Substitutions in a minibinder against CbtA

The target was the cytoskeleton-binding toxin CbtA from Xenorhabdus.

Target sequence: MRYDIVRFKLLSHMLLMQHSGMTLSDTILCDDEKIKNFIEEGISPVEAINQIGIPIKPSEISISY

Starting minibinder sequence: SAERELRAHQQILEDIAREMGQPELIEEFRQLLRKAVRAVGPRRVKRKLRRAIAKPGLSKTEQAKRIFARLIRIVRRGERRRAASGAPPAAAQ

The two are predicted to dock like this:
Amino acid sequence: MRYDIVRFKLLSHMLLMQHSGMTLSDTILCDDEKIKNFIEEGISPVEAINQIGIPIKPSEISISY
Amino acid sequence: SAERELRAHQQILEDIAREMGQPELIEEFRQLLRKAVRAVGPRRVKRKLRRAIAKPGLSKTEQAKRIFARLIRIVRRGERRRAASGAPPAAAQ
Repeated sequence: MRYDIVRFKLLSHMLLMQHSGMTLSDTILCDDEKIKNFIEEGISPVEAINQIGIPIKPSEISISY
Repeated sequence: SAERELRAHQQILEDIAREMGQPELIEEFRQLLRKAVRAVGPRRVKRKLRRAIAKPGLSKTEQAKRIFARLIRIVRRGERRRAASGAPPAAAQ
């Protein structure tokens, strides 16, 4: 669903700004196909951000999805 | 007015789209707001969005996230009601 991609992007952007000062566009998470693949695999924004090498503590983000 | 307040909420979404480097989302956010207004009317949308961001201290990104989530909920609930309201309009009135 398109709204799931947008929600994933908003959460990812929020986390990136809070923890690293980065924007969504500074990362591959701006790419809709990457987001779609993460969603299909059940990977959360936190997990996706960690997989691209930006460490974020889970306790700061259980807002989830 | 309700319309002025809704434009302020819409501006929050548009500013975040630009900050994210995703200006193509601006029209998607406009369409989503229009769908929500069609579903429940502008006064109810205004009230629901005001409540969604009433907590003090929210960042602009958190406000946008809450506005977006609430608009989706409004739109999806309206779609479910239309799908479920096939009951005949029995004589009542």

All structures and binding outcomes here were computed, and none was checked by experiment.

1. The first round gave the binder lysine in place of Glu19 and tryptophan in place of Arg76, and predicted binding was far weaker than for the starting sequence. Glu19, on helix 1, had rested against the target's His13, while Arg76, on helix 4, had only grazed target residues Met1, Tyr3 and Asp4. The variant could not be placed reliably, so the charge reversal and the bulky ring both remained suspects.

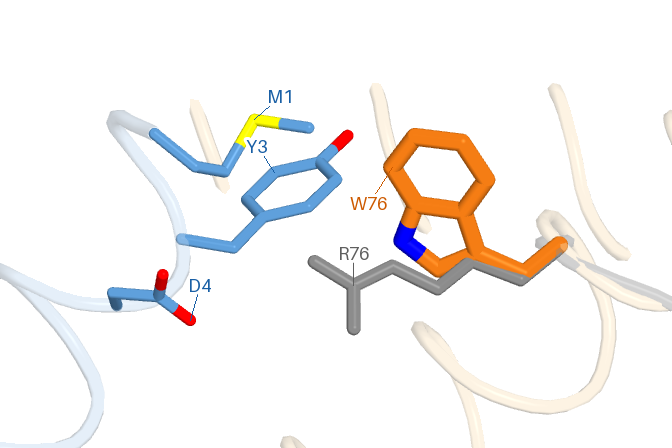
Tryptophan in place of Arg76, overlaid on the earlier pose, with the old side chain gray, the new one orange and target residues Met1, Tyr3 and Asp4 blue. The close-ups each come from a single predicted structure, whose polar contacts are dashed; the discussion ignores those that don't recur across predictions.

2. With valine in place of Glu19 as the only substitution, computed binding went down sharply. No dependable pose emerged, but position 19 clearly mattered in its own right. A short, branched, nonpolar side chain probably could not meet the target's His13 as the longer, polar glutamate had.

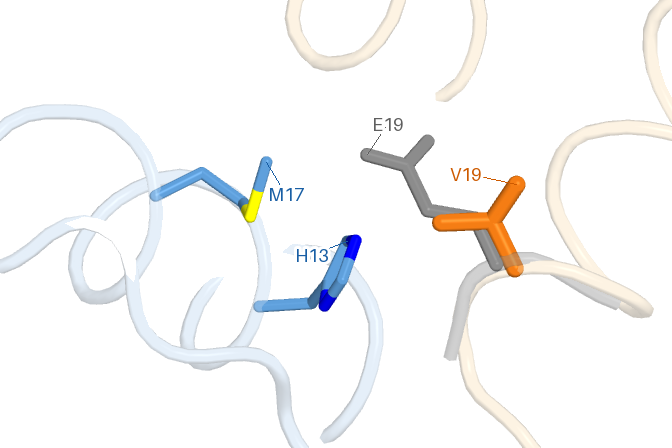
Valine in place of Glu19, overlaid on the earlier pose, with target residues His13 and Met17.

3. Leucine in place of Glu62 and asparagine in place of Phe68, both on helix 4, made predicted binding much weaker. Leu62 kept the contact with the target's Met14. Phe68 had spanned target residues Tyr3, Val6, Arg7 and Leu10, of which Asn68 reached only Leu10, and the binder's Lys65 also lost the target's Leu11. Removing the ring's broad nonpolar surface was a plausible cause, though the leucine may have contributed.

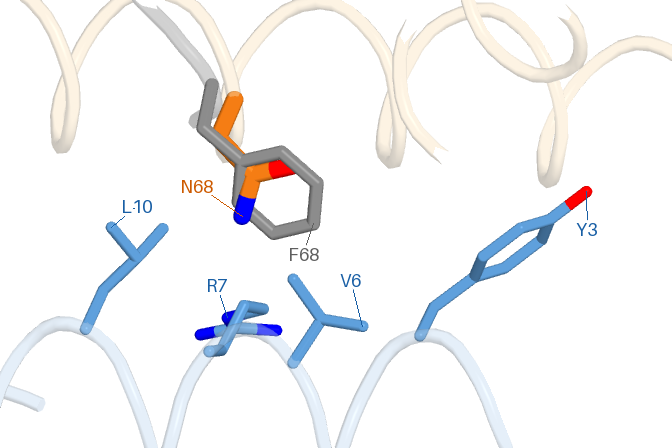
Asparagine in place of Phe68, with target residues Tyr3, Val6, Arg7 and Leu10.

4. Next came valine in place of Met20 and asparagine in place of Lys65, and computed binding fell steeply. Met20, on helix 1, had nestled among the target's Lys9, Leu10, His13 and Leu24, its backbone hydrogen-bonded to target Ser25. Lys65, on helix 4, had lain against target Leu11 and Met14. Both replacements were shorter and may have lacked the reach, but there was no trustworthy pose in which to check.

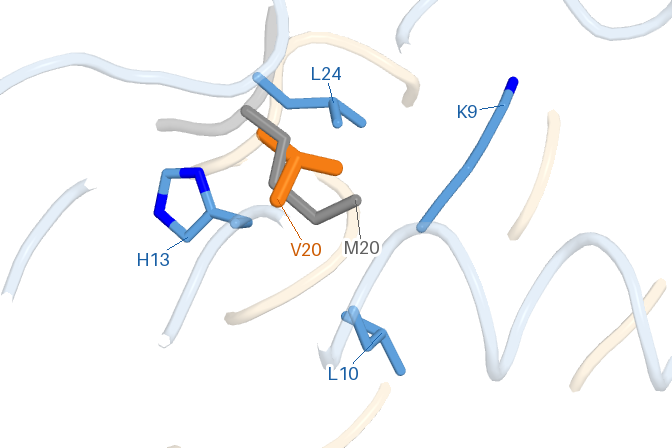
Valine in place of Met20, with target residues Lys9, Leu10, His13 and Leu24.

5. Glutamine in place of Glu19 and tyrosine in place of Leu25 left predicted binding about the same. Gln19 stayed against the target's His13 and hydrogen-bonded to it. On helix 2, Tyr25 kept leucine's contact with target Val6 and added hydrogen bonds to target Lys9 and Asp32. Losses elsewhere, including the salt bridge from the binder's Glu28 to the target's Arg2, may have offset these gains. Neither substitution was kept.

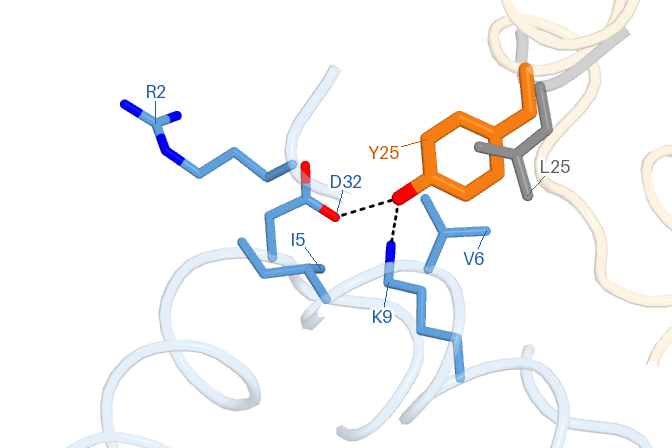
Tyrosine in place of Leu25, with target residues Arg2, Ile5, Val6, Lys9 and Asp32.

6. When the binder carried methionine in place of Gln22 and tyrosine in place of Thr61, computed binding went down. Tyr61, on helix 4, covered the target's His13, Met14 and Met17, where threonine had met only Met14. In the loop after helix 1, however, Met22 gave up glutamine's hydrogen bond to target Lys9 and its contact with target Leu24. The binder's Met20 also lost Leu24 and its bond to the backbone of target Ser25. The loosened loop may have outweighed the larger footprint, or the tyrosine may itself have fitted poorly.

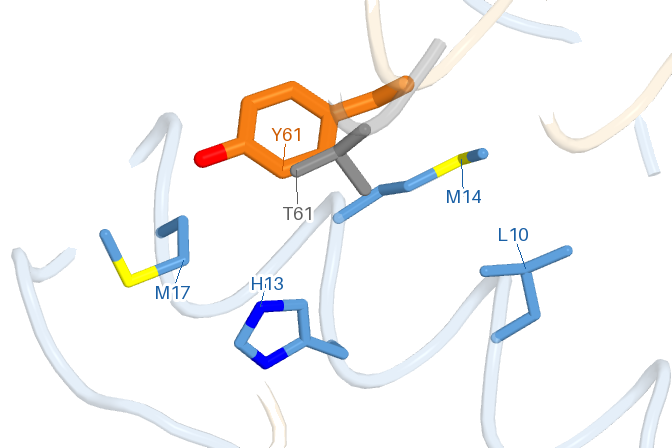
Tyrosine in place of Thr61, with target residues Leu10, His13, Met14 and Met17.

7. Glycine in place of Glu28, together with alanine in place of Ser85, gave far weaker predicted binding. The variant's placement was uncertain. Ser85, on helix 4, had made no consistent contact, so suspicion fell on the glycine, which removed the side chain paired with the target's Arg2 and could have destabilized helix 2. That salt bridge had vanished without net cost in round 5, so its loss alone seemed an insufficient explanation.

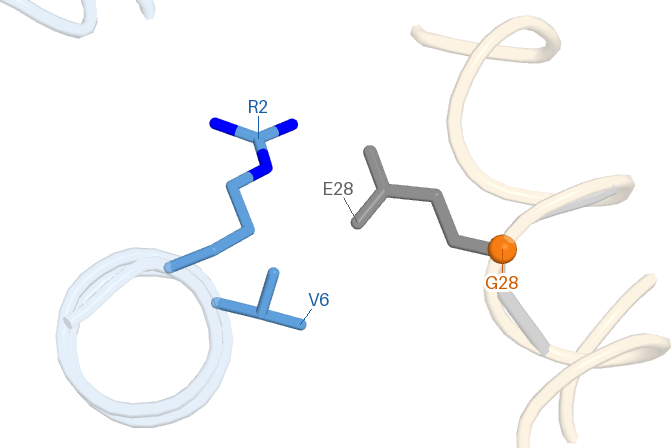
Glycine in place of Glu28, overlaid on the earlier pose, with target residues Arg2 and Val6.

8. With phenylalanine in place of Glu28, computed binding went up. The salt bridge to the target's Arg2 gave way to a ring lying against target Met1, Tyr3 and Val6, and the binder's Leu25 now reached Met1 too, although its Met20 lost one hydrogen bond to target Ser25. This largely nonpolar patch apparently gained more from being covered than from an ion pair beside it. The variant became the parent sequence.

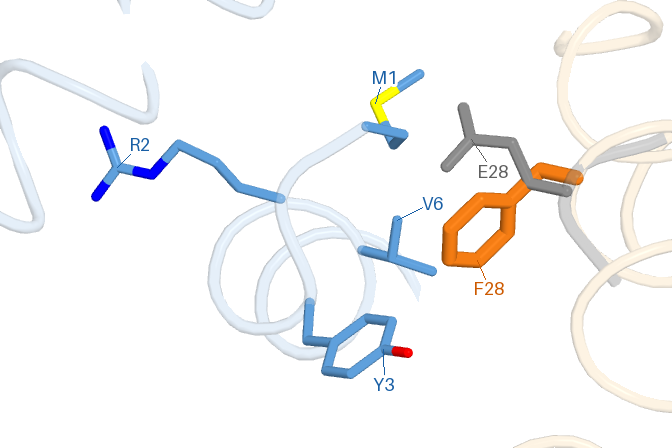
Phenylalanine in place of Glu28, with target residues Met1, Arg2, Tyr3 and Val6.

9. This round put glycine in place of Lys65 and tyrosine in place of Arg76, and predicted binding was much weaker than for the new parent sequence. Lysine had covered the target's Leu11 and Met14, whereas Gly65 merely brushed target Leu10 and Met14. Tyr76 removed a positive charge near the target's Arg7 but found no lasting partner. The likelier culprit was glycine, which offers no side chain for packing and tends to loosen a helix, though it was not tested alone.

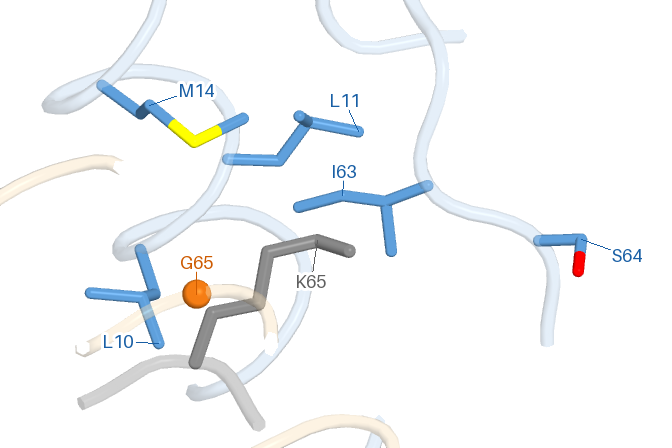
Glycine in place of Lys65, with target residues Leu10, Leu11, Met14, Ile63 and Ser64.

10. Serine in place of Gly21 and valine in place of Ile72 sent computed binding a long way down. The binder shifted, so that position 72 on helix 4 left the target's Tyr3 for its Met17. Ser21 lost glycine's glancing contact with target Ser25, and the neighboring Met20 and Gln22 both shed contacts. The loop may have needed glycine's backbone freedom, but this round could not separate the two substitutions.

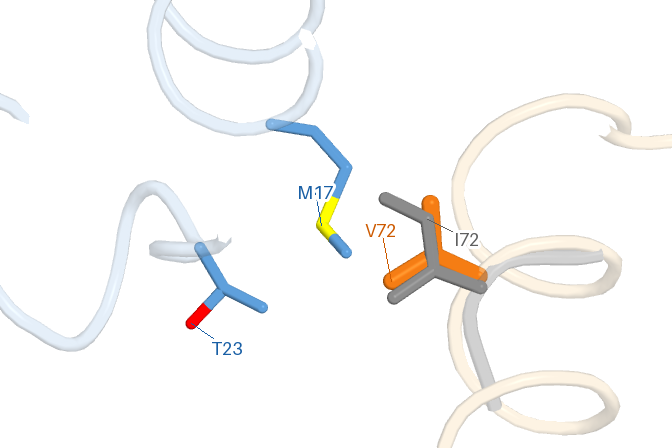
Valine in place of Ile72, with the old binder overlaid on the new pose beside target residues Met17 and Thr23.

11. With glutamine in place of Glu19 and tyrosine in place of Phe68, predicted binding was essentially unchanged. Gln19 hydrogen-bonded to the target's His13 just as glutamate did in the parent sequence, suggesting again that the negative charge was dispensable. Tyr68 preserved the ring's contacts with target Val6, Arg7 and Leu10 and added a hydrogen bond to the backbone of target Tyr3, while the binder's Leu25 and Phe28 lost the target's Met1. The parent sequence was retained.

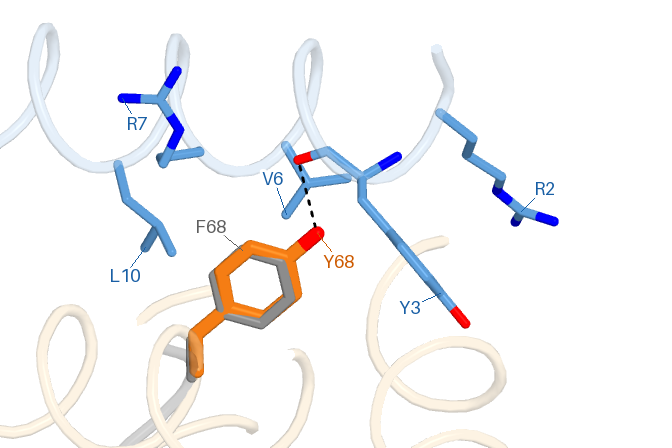
Tyrosine in place of Phe68, with target residues Arg2, Tyr3, Val6, Arg7 and Leu10.

12. Valine in place of Lys65 and valine in place of Ile72 made predicted binding stronger. Val65 added the target's Leu10 to the existing contacts with Leu11 and Met14, plausibly because this greasy patch suited a wholly nonpolar side chain. Val72 stayed on target Tyr3, unlike in round 10. The binder's Arg66 also reached the target's Tyr65, and its Arg76 no longer sat near the like charge of target Arg7. The gain belonged to the pair, and both entered the parent sequence.

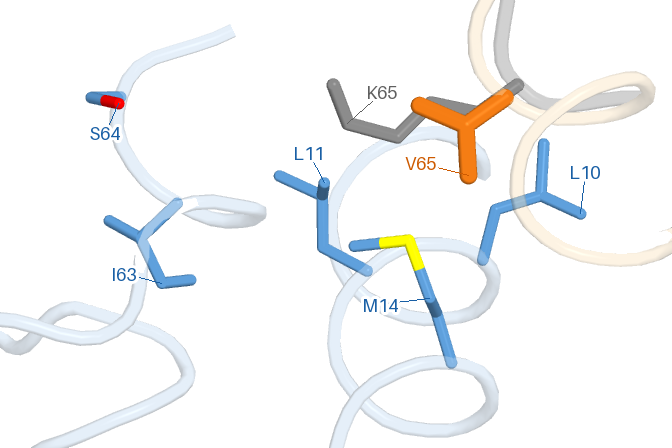
Valine in place of Lys65, with target residues Leu10, Leu11, Met14, Ile63 and Ser64.

13. Methionine in place of Phe28 was combined with arginine in place of Phe68, and computed binding dropped heavily. Met28 held the target's Val6 but lost its Met1 and Tyr3, while Arg68 held target Val6 and Leu10 but lost Tyr3 and Arg7. The binder's Arg76 came off Tyr3 as well. Uncovering that tyrosine and bringing a positive charge toward the target's Arg7 could each have been costly.

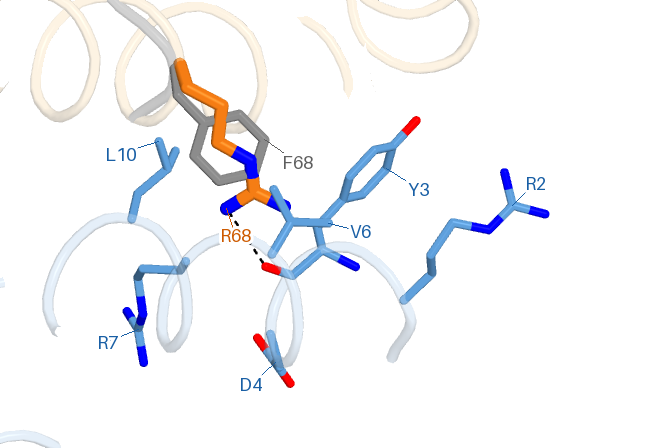
Arginine in place of Phe68, with target residues Arg2, Tyr3, Asp4, Val6, Arg7 and Leu10.

14. Proline in place of Phe28 left computed binding about level. Pro28 touched only the target's Met1, giving up Tyr3 and Val6, while the binder's Leu32 gained a contact with Met1. The contacts did not fully explain this tolerance, particularly for proline in a helix, but a ring was evidently not essential here. The parent sequence kept Phe28.

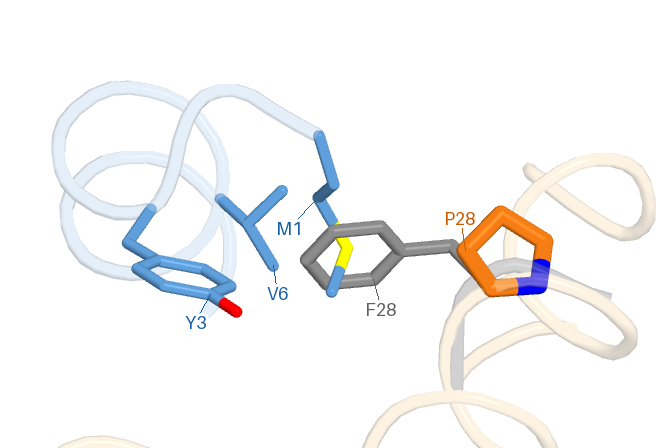
Proline in place of Phe28, with target residues Met1, Tyr3 and Val6.

15. With leucine in place of Thr61, predicted binding became far weaker. Threonine had sat against the target's His13 and Met14, whereas leucine met target Val6 and Arg7 in a different pose. Bulk alone was an unconvincing reason, since the larger tyrosine had stayed at the original site in round 6. Threonine's particular shape or polarity may have suited that spot.

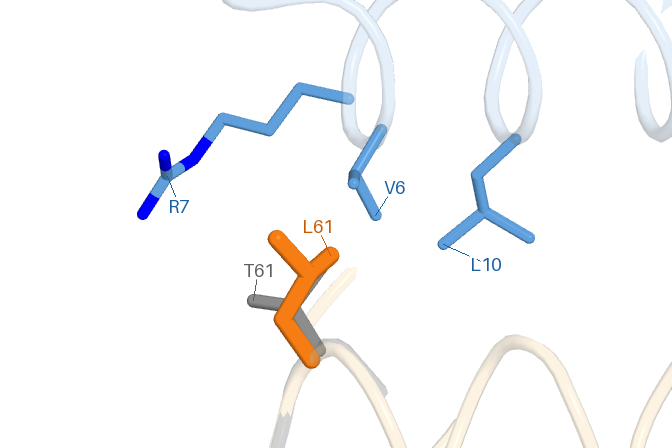
Leucine in place of Thr61, with the old binder overlaid on the new pose beside target residues Val6, Arg7 and Leu10.

16. Threonine in place of Glu62 brought computed binding down sharply. Glutamate had leaned on the target's Met14, but the binder now sat differently and Thr62 had no persistent partner. Threonine's shorter reach or lower helix preference might have been responsible, although the lost contact hardly explained so large an effect. The substitution was dropped.

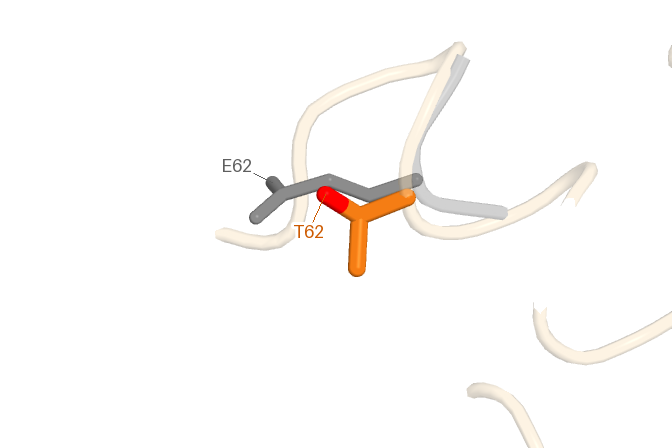
Threonine in place of Glu62, with the old binder overlaid on the new pose.

The best design was the parent sequence from round 12, with phenylalanine in place of Glu28 and valine in place of both Lys65 and Ile72. Its interface was modelled with confidence, and its predicted binding was far stronger than that of the starting sequence.

Final minibinder sequence: SAERELRAHQQILEDIAREMGQPELIEFFRQLLRKAVRAVGPRRVKRKLRRAIAKPGLSKTEQAVRIFARLVRIVRRGERRRAASGAPPAAAQ

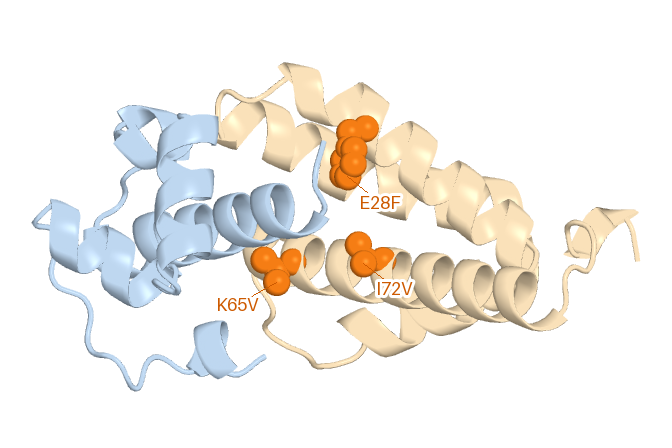
The whole final complex, with the target pale blue, the binder pale orange and the side chains that differ from the start as orange spheres.

Overall, the predictions favored nonpolar cover along the target's helical face from Tyr3 to Met14. On the binder, that meant an aromatic ring at 68, phenylalanine at 28 (with proline tolerated), and valines together at 65 and 72, supported by the unvaried Phe29 and Leu32. They also favored glutamate or glutamine at 19 to hydrogen-bond with the target's His13, an intact Met20, Gly21 and Gln22 against target Lys9, Leu24 and Ser25, and Thr61 and Glu62 beside target Met14. The clearest things to avoid were valine at 19, leucine at 61 and threonine at 62. Paired substitutions argued, less conclusively, against lysine at 19, glycine in the contacting helices, asparagine at 65 and loss of the ring at 68.